# Recognition of a ubiquitin-like domain by a minibinder

The starting design is an 89-residue minibinder that lays three strands and their neighbouring loops against the sheet of its target, the ubiquitin-like domain of mouse ubiquitin-associated domain-containing protein 1.

Target sequence: LRLHICAADGAEWLEEATEDTSVEKLKESCLKHGAHGSLEDPKNVTHHKLIHAASERVLSDSKTILEENIQDQDVLLLIKKRVPS

Starting binder: SNRIEEIRRKFENVAERKGIPEEARRLLRRELERILREIARELRRMERRHDYDAILIYKATVNHGGYTYTMYIAVSLYTAVVNIRPHPQ

Backbone model:
């Protein structure tokens, strides 16, 4: 699967995934994009959400691409929901 | 609010970057202004209730020139994402 990722800074790119890829793993891959992420900070993953644009749903981290019924070429939005103090 | 202007700016940036036709932009702006009024109300409610984990999601579709243009907006108290995708009809 190739998924279109749209981030808040205006970045847009393709992520490759399989149907067995978890949303959590996909999110980790998205956060590595751009090389600035605090990949060593486990809270960074939990402070972002992936949105399935077509169905207007926040994706569950524990589910797979197949379980969330995500199709090839679907658009996902990556948004930060909480800023740690 | 900062989120409202952020969404407007991001909408114009993405429309320009993707070469969205001006008439389609006009139609989408009309939808955008309706959505922004709702966003403003919901963000005020979220802030008042300290609902810092909530995410608002919106979609609008317009037709122009043999294409369908879908606008996607996701917004939290901290930031927003805006995209426009053209699809042939």
């Amino acid at each position: 699967l190739r998924l279109h990722i749209c981030a808040a800074d205006g970045a847009e790119w393709l992520e490759e995934a399989t149907e067995d890829t978890s949303v959590e793993k996909l999110k980790e891959s998205c956060l590595k994009h751009g090389a600035h992420g605090s990949l060593e900070d486990p809270k960074n993953v939990t402070h972002h959400k992936l949105i399935h644009a077509a169905s207007e749903r926040v994706l569950s981290d524990s589910k797979t691409i197949l379980e969330e019924n995500i199709q090839d070429q679907d658009v996902l939005l990556l948004i930060k929901k909480r800023v740690p103090s | 609010s900062n989120r409202i202007e952020e969404i407007r700016r991001k909408f114009e940036n993405v429309a320009e970057r993707k070469g969205i036709p001006e008439e389609a932009r006009r139609l989408l702006r009309r939808e955008l202004e309706r959505i922004l009024r709702e966003i403003a109300r919901e963000l005020r409610r979220m802030e008042r209730r300290h609902d810092y984990d909530a995410i608002l999601i919106y979609k609008a579709t317009v037709n122009h020139g043999g294409y369908t243009y879908t606008m996607y907006i996701a917004v939290s108290l901290y930031t927003a994402v805006v995209n426009i995708r053209p699809h042939p009809q």

Binder V81, I55 and I57 cover a largely nonpolar surface that includes target I51, L77 and I79. Around it, binder R17 and K18 pair with target E12, binder K59 with target E56, and binder D53 with target R82.

Every structure and binding outcome here comes from prediction, not measurement. Each candidate is built on the baseline, the best design so far, and residues belong to the binder unless labelled as the target's.

## 1. R17V+A80I

R17, on the first helix, forms a salt bridge with target E12, while A80, on the third strand, grazes target A8 and I79. With both mutations present, the binder's hold is predicted to loosen, so neither is kept.

V17 makes no lasting contact, and I80 only brushes target A8. Removing a charge pair without gaining packing at either position may explain the decline, although salt bridges also rearrange elsewhere.

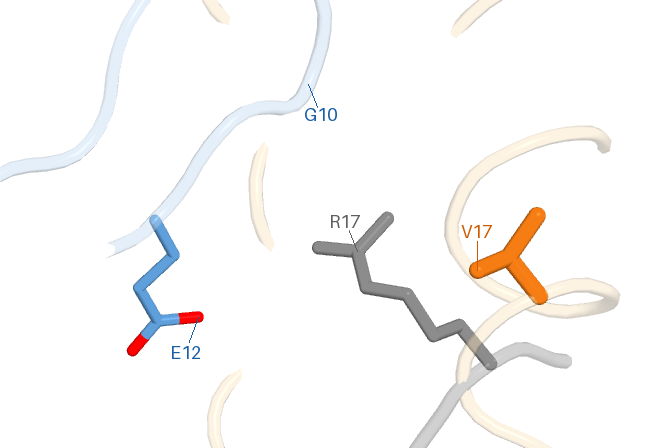
R17V beside target G10 and E12, with the old side chain gray, the new one orange and target residues blue. In every panel, a dashed line is a polar contact in that particular model; the text counts only contacts that most of the models share.

## 2. I55Y

Loop residue I55 rests against target K49, I51, I79 and K81. The variant's predicted affinity is lower than the baseline's, and isoleucine stays.

Tyrosine retains only target K49 and I79, and nearby I57 loses target R57. A long, flat ring probably fits this patch less well than a compact, branched side chain.

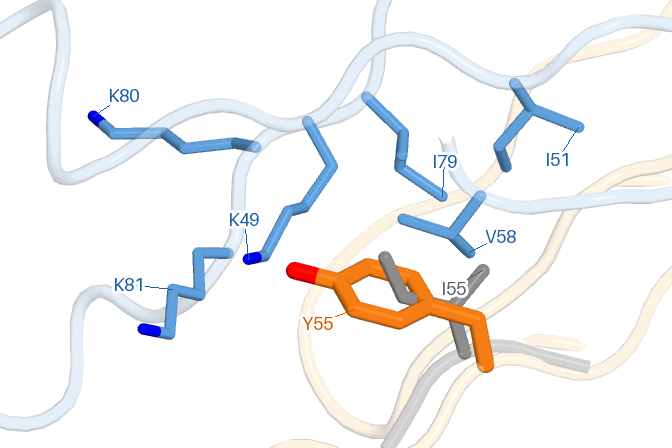
I55Y among target K49, I51, I79 and K81.

## 3. N83K

N83, on the third strand, lies against target C6. The mutation is expected to strengthen the complex, and it enters the baseline.

Lysine keeps that contact, adds target V75 and forms a salt bridge with target E12. It likely suits the site because its hydrocarbon stem can cross nonpolar surface while its charged tip reaches the acid.

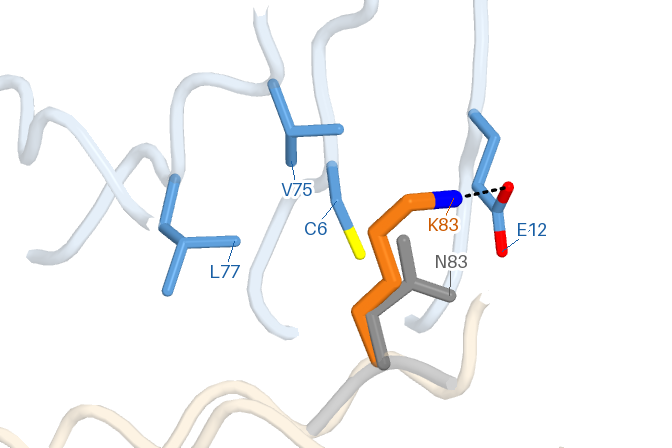
N83K with target C6, E12, V75 and L77.

## 4. D53S+Y78R+A80L

In the loops, D53 touches target K81 and Y78 touches target R82, while A80 skims target A8 and I79. Relative to the baseline, the trio is predicted to strongly disfavor complex formation and is discarded.

No reliable bound arrangement emerges, so the new contacts are unknown. Removing an acid and adding a base beside two basic target residues could cause repulsion, but the mutations' effects cannot be separated.

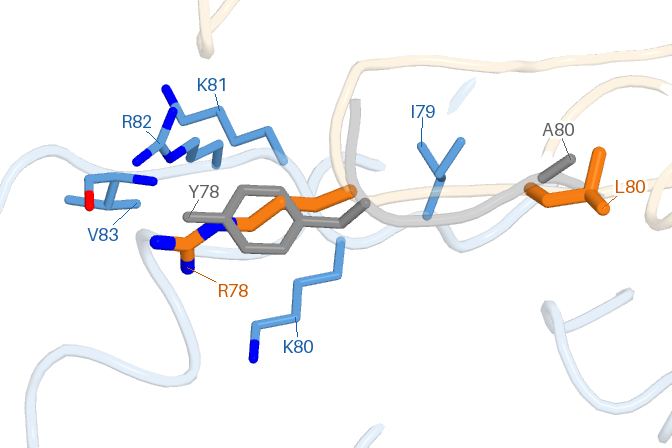
Y78R+A80L laid onto the earlier design's pose, near target I79, K80, K81, R82 and V83.

## 5. K10L+I57Y+Y78W

K10, on the first helix, hydrogen-bonds to the backbone of target A8. I57, on the first strand, meets target I51, E56 and R57, and Y78 meets target R82. For this candidate, the modelled interface binds far worse, and the baseline stands.

L10 touches target D9 but cannot supply lysine's hydrogen bond. Y57 exchanges target R57 for target L77 and a bond to the backbone of target A53, and W78 spreads across target K81 to V83. These gains apparently fail to offset the disturbed contacts.

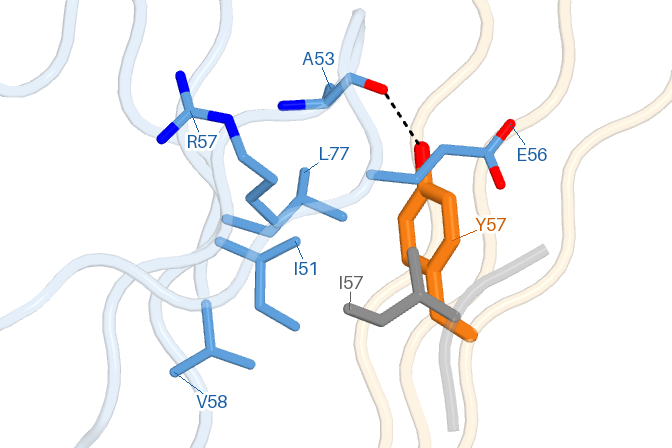
I57Y amid target I51, A53, E56, R57 and L77.

## 6. I57H+V81Y+V82L

I57 covers target I51, E56 and R57. V81 nestles among target C6, A7, A8, L77 and I79, whereas V82 scarcely reaches target C6. With these mutations, the computed interaction is severely undermined, and none is retained.

The variant cannot be placed on the target with confidence. Tyrosine may overfill valine's central site, and histidine may be too polar for its patch, but neither is tested alone.

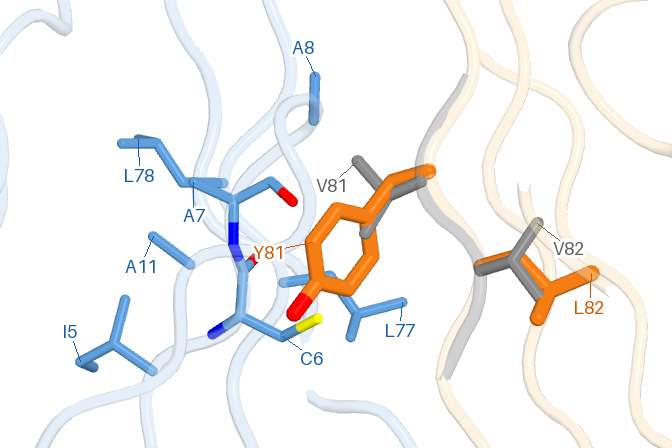
V81Y+V82L superimposed on the earlier design's pose, with target C6, A7, A8 and L77.

## 7. H64F+T79V+A80V

H64, on the first strand, has no stable target contact. Loop residue T79 leans on target I79, and A80 grazes target A8 and I79. Provided all three mutations are present, the predicted hold loosens sharply, so the baseline remains.

The new side chains make much the same contacts, which leaves the large drop poorly explained. The effect may be indirect, since I55 and I57 each lose some packing and K59 loses its salt bridge.

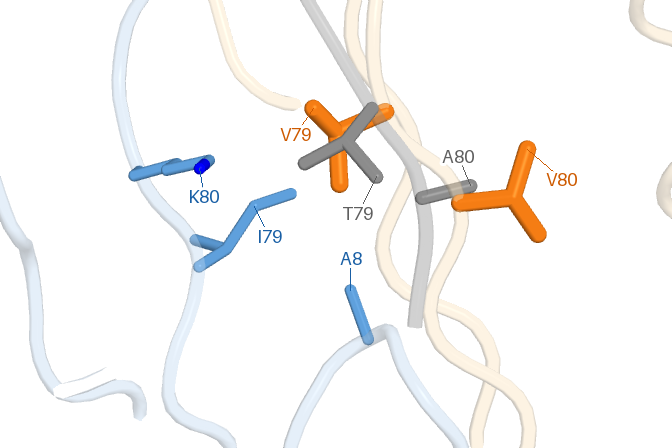
T79V+A80V near target A8, I79 and K80.

## 8. Y72M+Y78W

Y72, on the second strand, touches target A53, and Y78 touches target R82. Compared with the baseline, this candidate's computed affinity is lower, and both tyrosines stay.

M72 adds target V75, while W78 covers target K81 to V83 and bonds to the backbone of target K81. S76 loses its packing against target I79, but the contacts offer no clear explanation.

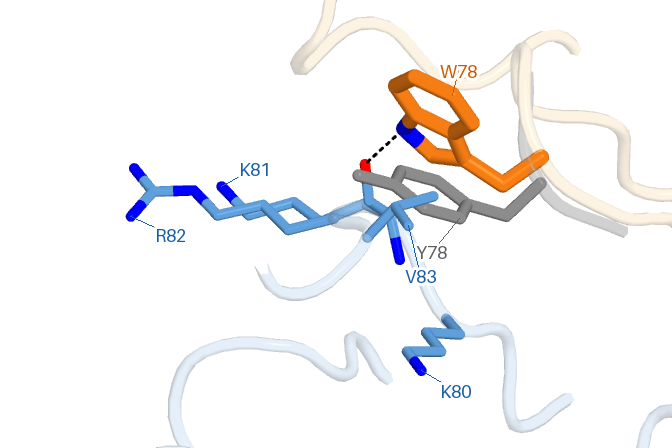
Y78W alongside target K80, K81, R82 and V83.

## 9. R41K+Y52E

R41, on the second helix, makes no persistent contact, and loop residue Y52 only brushes target K81 and R82. The pair is expected to leave the complex essentially unchanged and is not adopted.

K41 likewise finds no partner, and E52 hardly reaches target K81. Both positions are probably too peripheral for these changes to matter.

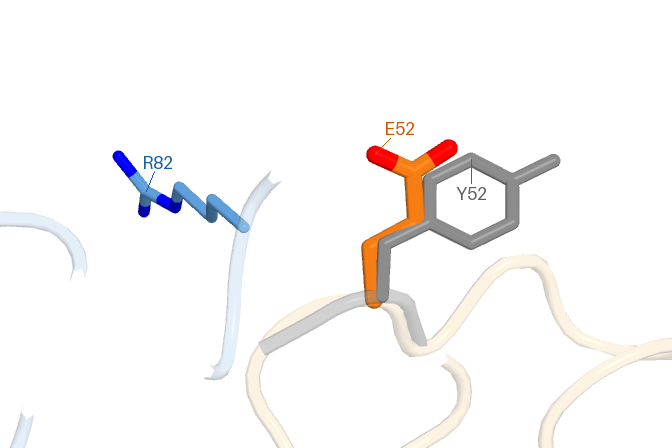
Y52E near target R82.

## 10. S76N+T79Q

Both loop residues rest on target I79, and S76 also hydrogen-bonds to the backbone of target K80. Relative to the baseline, the pair is predicted to favor complex formation, and both mutations are carried forward.

N76 preserves serine's contacts. Q79 extends to target A8 and K80 and makes its own bond to the latter's backbone. Its longer polar side chain plausibly secures this edge, although the gain belongs to the two mutations together.

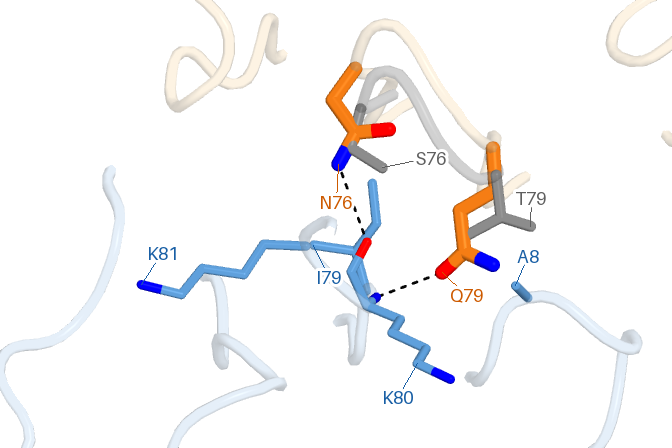
S76N+T79Q with target A8, I79, K80 and K81.

## 11. L77G+K83N+R85Q

Loop residue L77 has no regular target partner. K83 touches target C6 and V75 and pairs with target E12. R85, further along the strand, touches target V75 and hydrogen-bonds to target H4 and the backbone of target Q73. For this variant, the modelled interface binds about as well, leaving the baseline in place.

N83 touches target C6 and hydrogen-bonds to target E12, while Q85 keeps only target V75. Arginine's hydrogen bonds therefore seem dispensable.

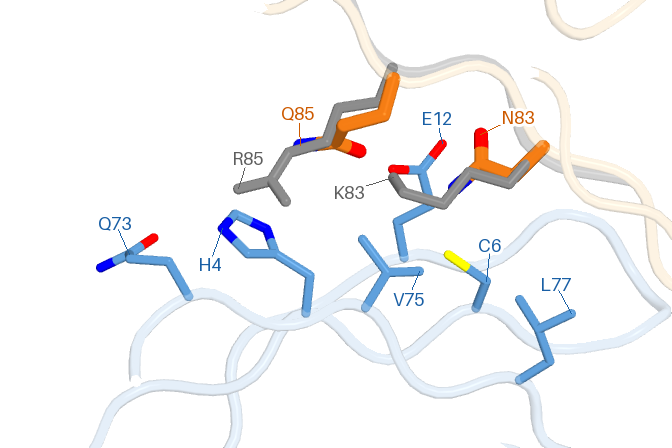
K83N+R85Q facing target H4, C6, E12, Q73 and V75.

## 12. I35V+Q79E+K83Y

I35, on the second helix, has no lasting target contact. Q79 engages target A8, I79 and K80, and K83 engages target C6, V75 and E12. Under these mutations the predicted interaction is largely undisturbed, and they are not kept.

V35 stays out of contact, and E79 reproduces glutamine's contacts. Y83 covers lysine's partners, with a hydrogen bond replacing the salt bridge. Reach and polarity may matter more than charge at these two interface positions.

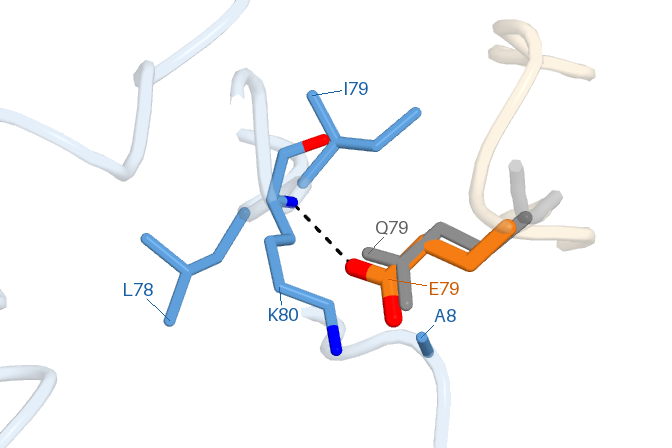
Q79E beside target A8, L78, I79 and K80.

## 13. K83N

K83 lies across target C6 and V75 and pairs with target E12. With asparagine restored, the binder's hold is predicted to stay about the same, and lysine remains.

N83 gives up target V75 but hydrogen-bonds to target E12, which it does not do in the starting design. That bond may explain why the advantage lysine shows in candidate 3 disappears in this background.

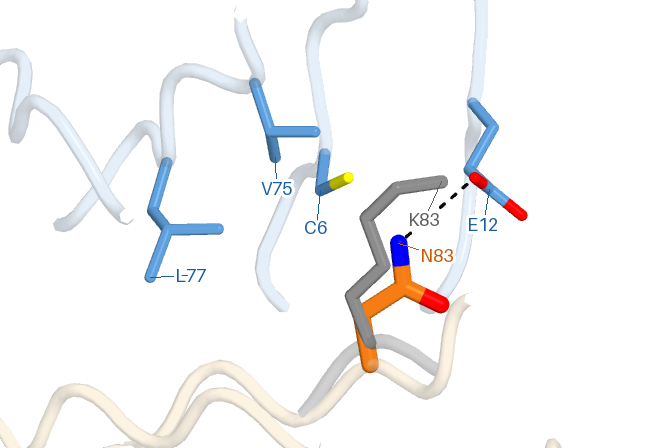
K83N with target C6, E12, V75 and L77.

## 14. K10F+A80V

K10 bonds to the backbone of target A8, a residue that A80 lightly touches. The variant's expected affinity falls below the baseline's, so it is set aside.

F10 and V80 both merely skim target A8. Losing the hydrogen bond is a plausible cost, but every candidate that enlarges A80 also fares worse, so either mutation could be responsible.

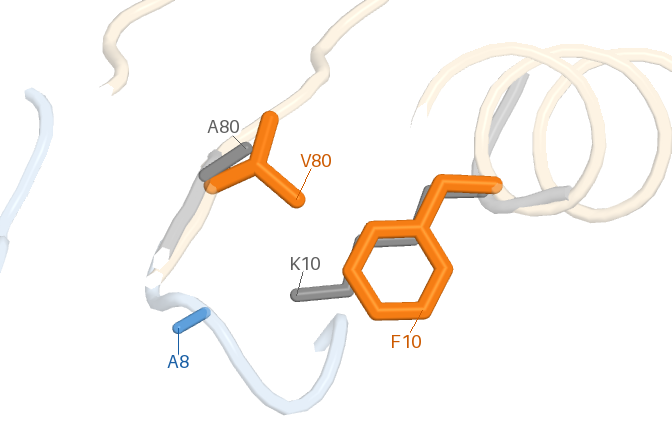
K10F+A80V around target A8.

## 15. A54G+L77G+R85Q

Loop residues A54 and L77 lack steady target partners, while R85 reaches target H4, Q73 and V75. The combination is expected to strengthen the complex and becomes the baseline.

Neither glycine engages the target, and Q85 only grazes target V75, so contacts do not explain the gain. Glycine's backbone freedom might let the loops settle more comfortably. Comparison with candidate 11 hints at a role for A54G without isolating it.

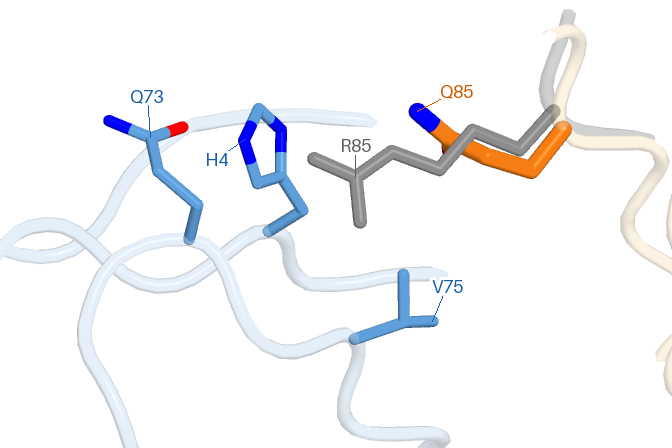
R85Q near target H4, Q73 and V75.

## 16. K83N

In the new baseline, K83 still meets target C6, V75 and E12. Relative to that design, the mutation is predicted to leave complex formation about the same, and lysine is retained.

N83 again keeps target C6 and hydrogen-bonds to target E12, while Q85 settles against target V75. A neutral partner for the acid appears sufficient here.

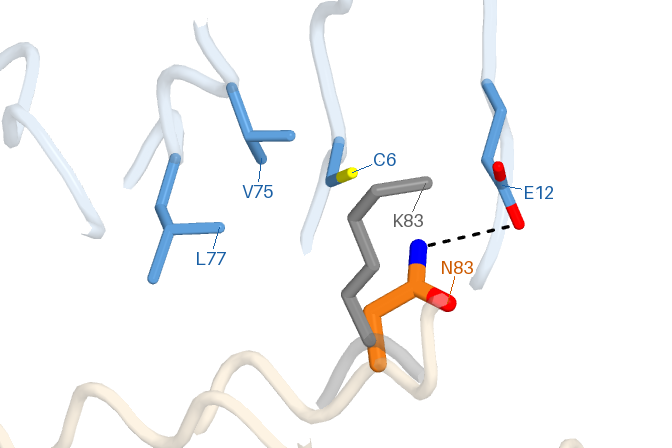
K83N beside target C6, E12, V75 and L77.

## 17. K59D+K83R

K59, on the first strand, bonds to the backbone of target A54 and lies against target E56. K83 spans target C6, V75 and E12. For this candidate, the computed interface binds worse, and both lysines stay.

R83 preserves the salt bridge and adds target L77. D59 loses the backbone bond and places a negative charge beside target E56. Repulsion is a likely contributor, though the mutations are only tested together.

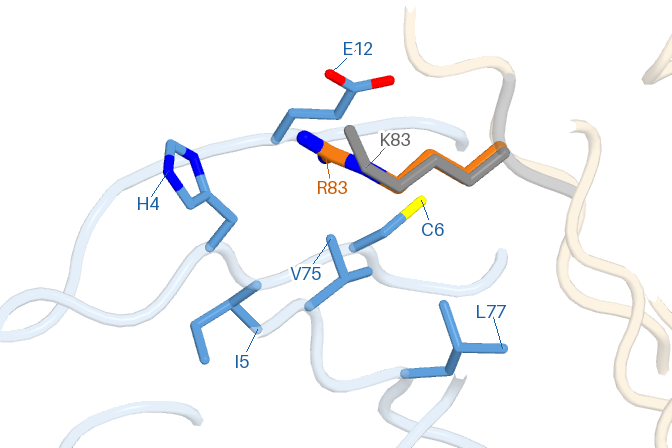
K83R among target C6, E12, V75 and L77.

## 18. N76T+Q79G

N76 and Q79 both touch target I79 and bond to the backbone of target K80, and Q79 also reaches target A8. Owing to this pair of mutations, the modelled interaction is greatly undermined, and the baseline is unchanged.

T76 keeps asparagine's contacts and adds target K81, but G79 retains only a glancing contact with target I79, which I55 also loses. Removing the side chain probably leaves this edge poorly supported, although threonine may contribute to the loss.

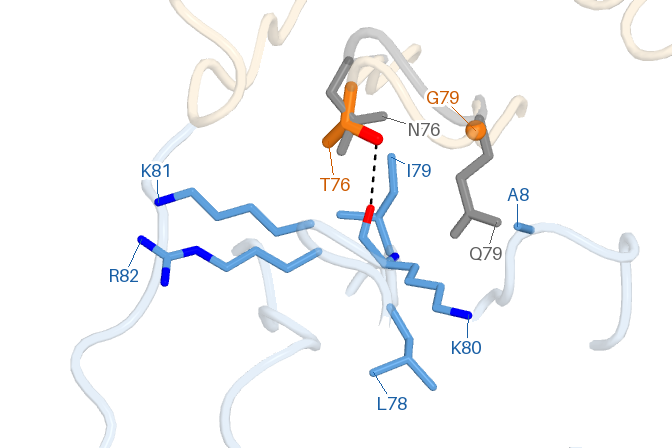
N76T+Q79G with target A8, I79, K80 and K81.

## 19. D53A+Q79S+K83I

D53 forms a salt bridge with target K81, as K83 does with target E12. Q79 covers target A8, I79 and K80. With all three mutations present, the hold is predicted to loosen greatly, and none is adopted.

A53 loses contact, S79 scarcely reaches target I79 and K80, and I83 touches target C6 and E12 without a polar bond. The combined loss of both salt bridges and glutamine's backbone bond likely accounts for the drop.

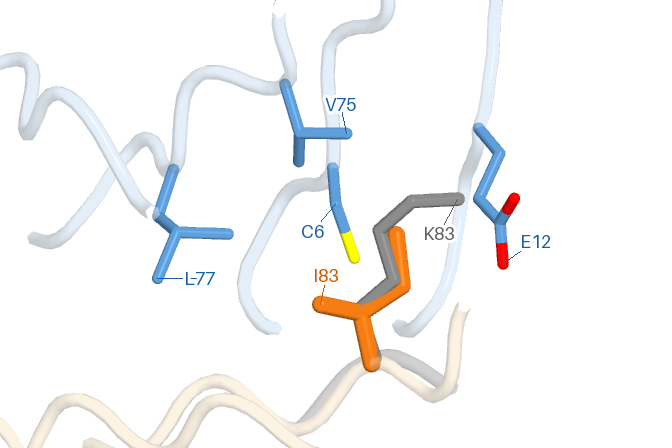
K83I facing target C6, E12, V75 and L77.

## The resulting design

The best design is candidate 15, which carries A54G+S76N+L77G+T79Q+N83K+R85Q. It is predicted to bind far better than the starting design, and its interface is modelled with confidence.

Final binder: SNRIEEIRRKFENVAERKGIPEEARRLLRRELERILREIARELRRMERRHDYDGILIYKATVNHGGYTYTMYIAVNGYQAVVKIQPHPQ

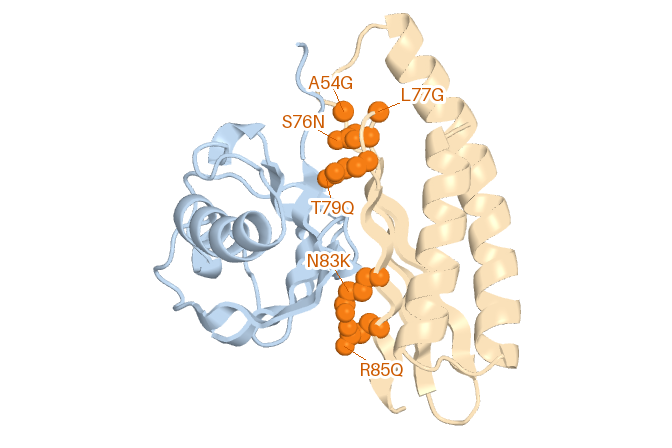
The whole final complex, with the target pale blue, the binder pale orange and side chains that differ from the start as orange spheres.

## What the target asks of a binder

The predictions favor a centre of compact, branched nonpolar side chains: V81 against target C6 to A8, L77 and I79, I55 against target K49, V58 and I79, and I57 against target I51. Y72 and Y78 flank them, resting on target A53 and R82 respectively.

Around that centre, they favor polar groups that reach the target's backbone, with K10 bonding to target A8, K59 to target A54, and N76 and Q79 to target K80. Position 79 appears best served by a long polar side chain such as glutamine or glutamate. Charges complement the rim, where R17 and K18 face target E12 and D53 faces target K81. Position 83 accepts lysine, asparagine or tyrosine when the side chain makes a polar bond to target E12. Glycines at 54 and 77 may help indirectly.

The predictions disfavor tyrosine at 55. Less certainly, because the evidence comes from combined mutations, they also disfavor rings at 57 and 81, tryptophan at 78, larger residues at 80, very short or nonpolar residues at 79, nonpolar replacements for K10 and R17, and like charges facing target E56 or R82.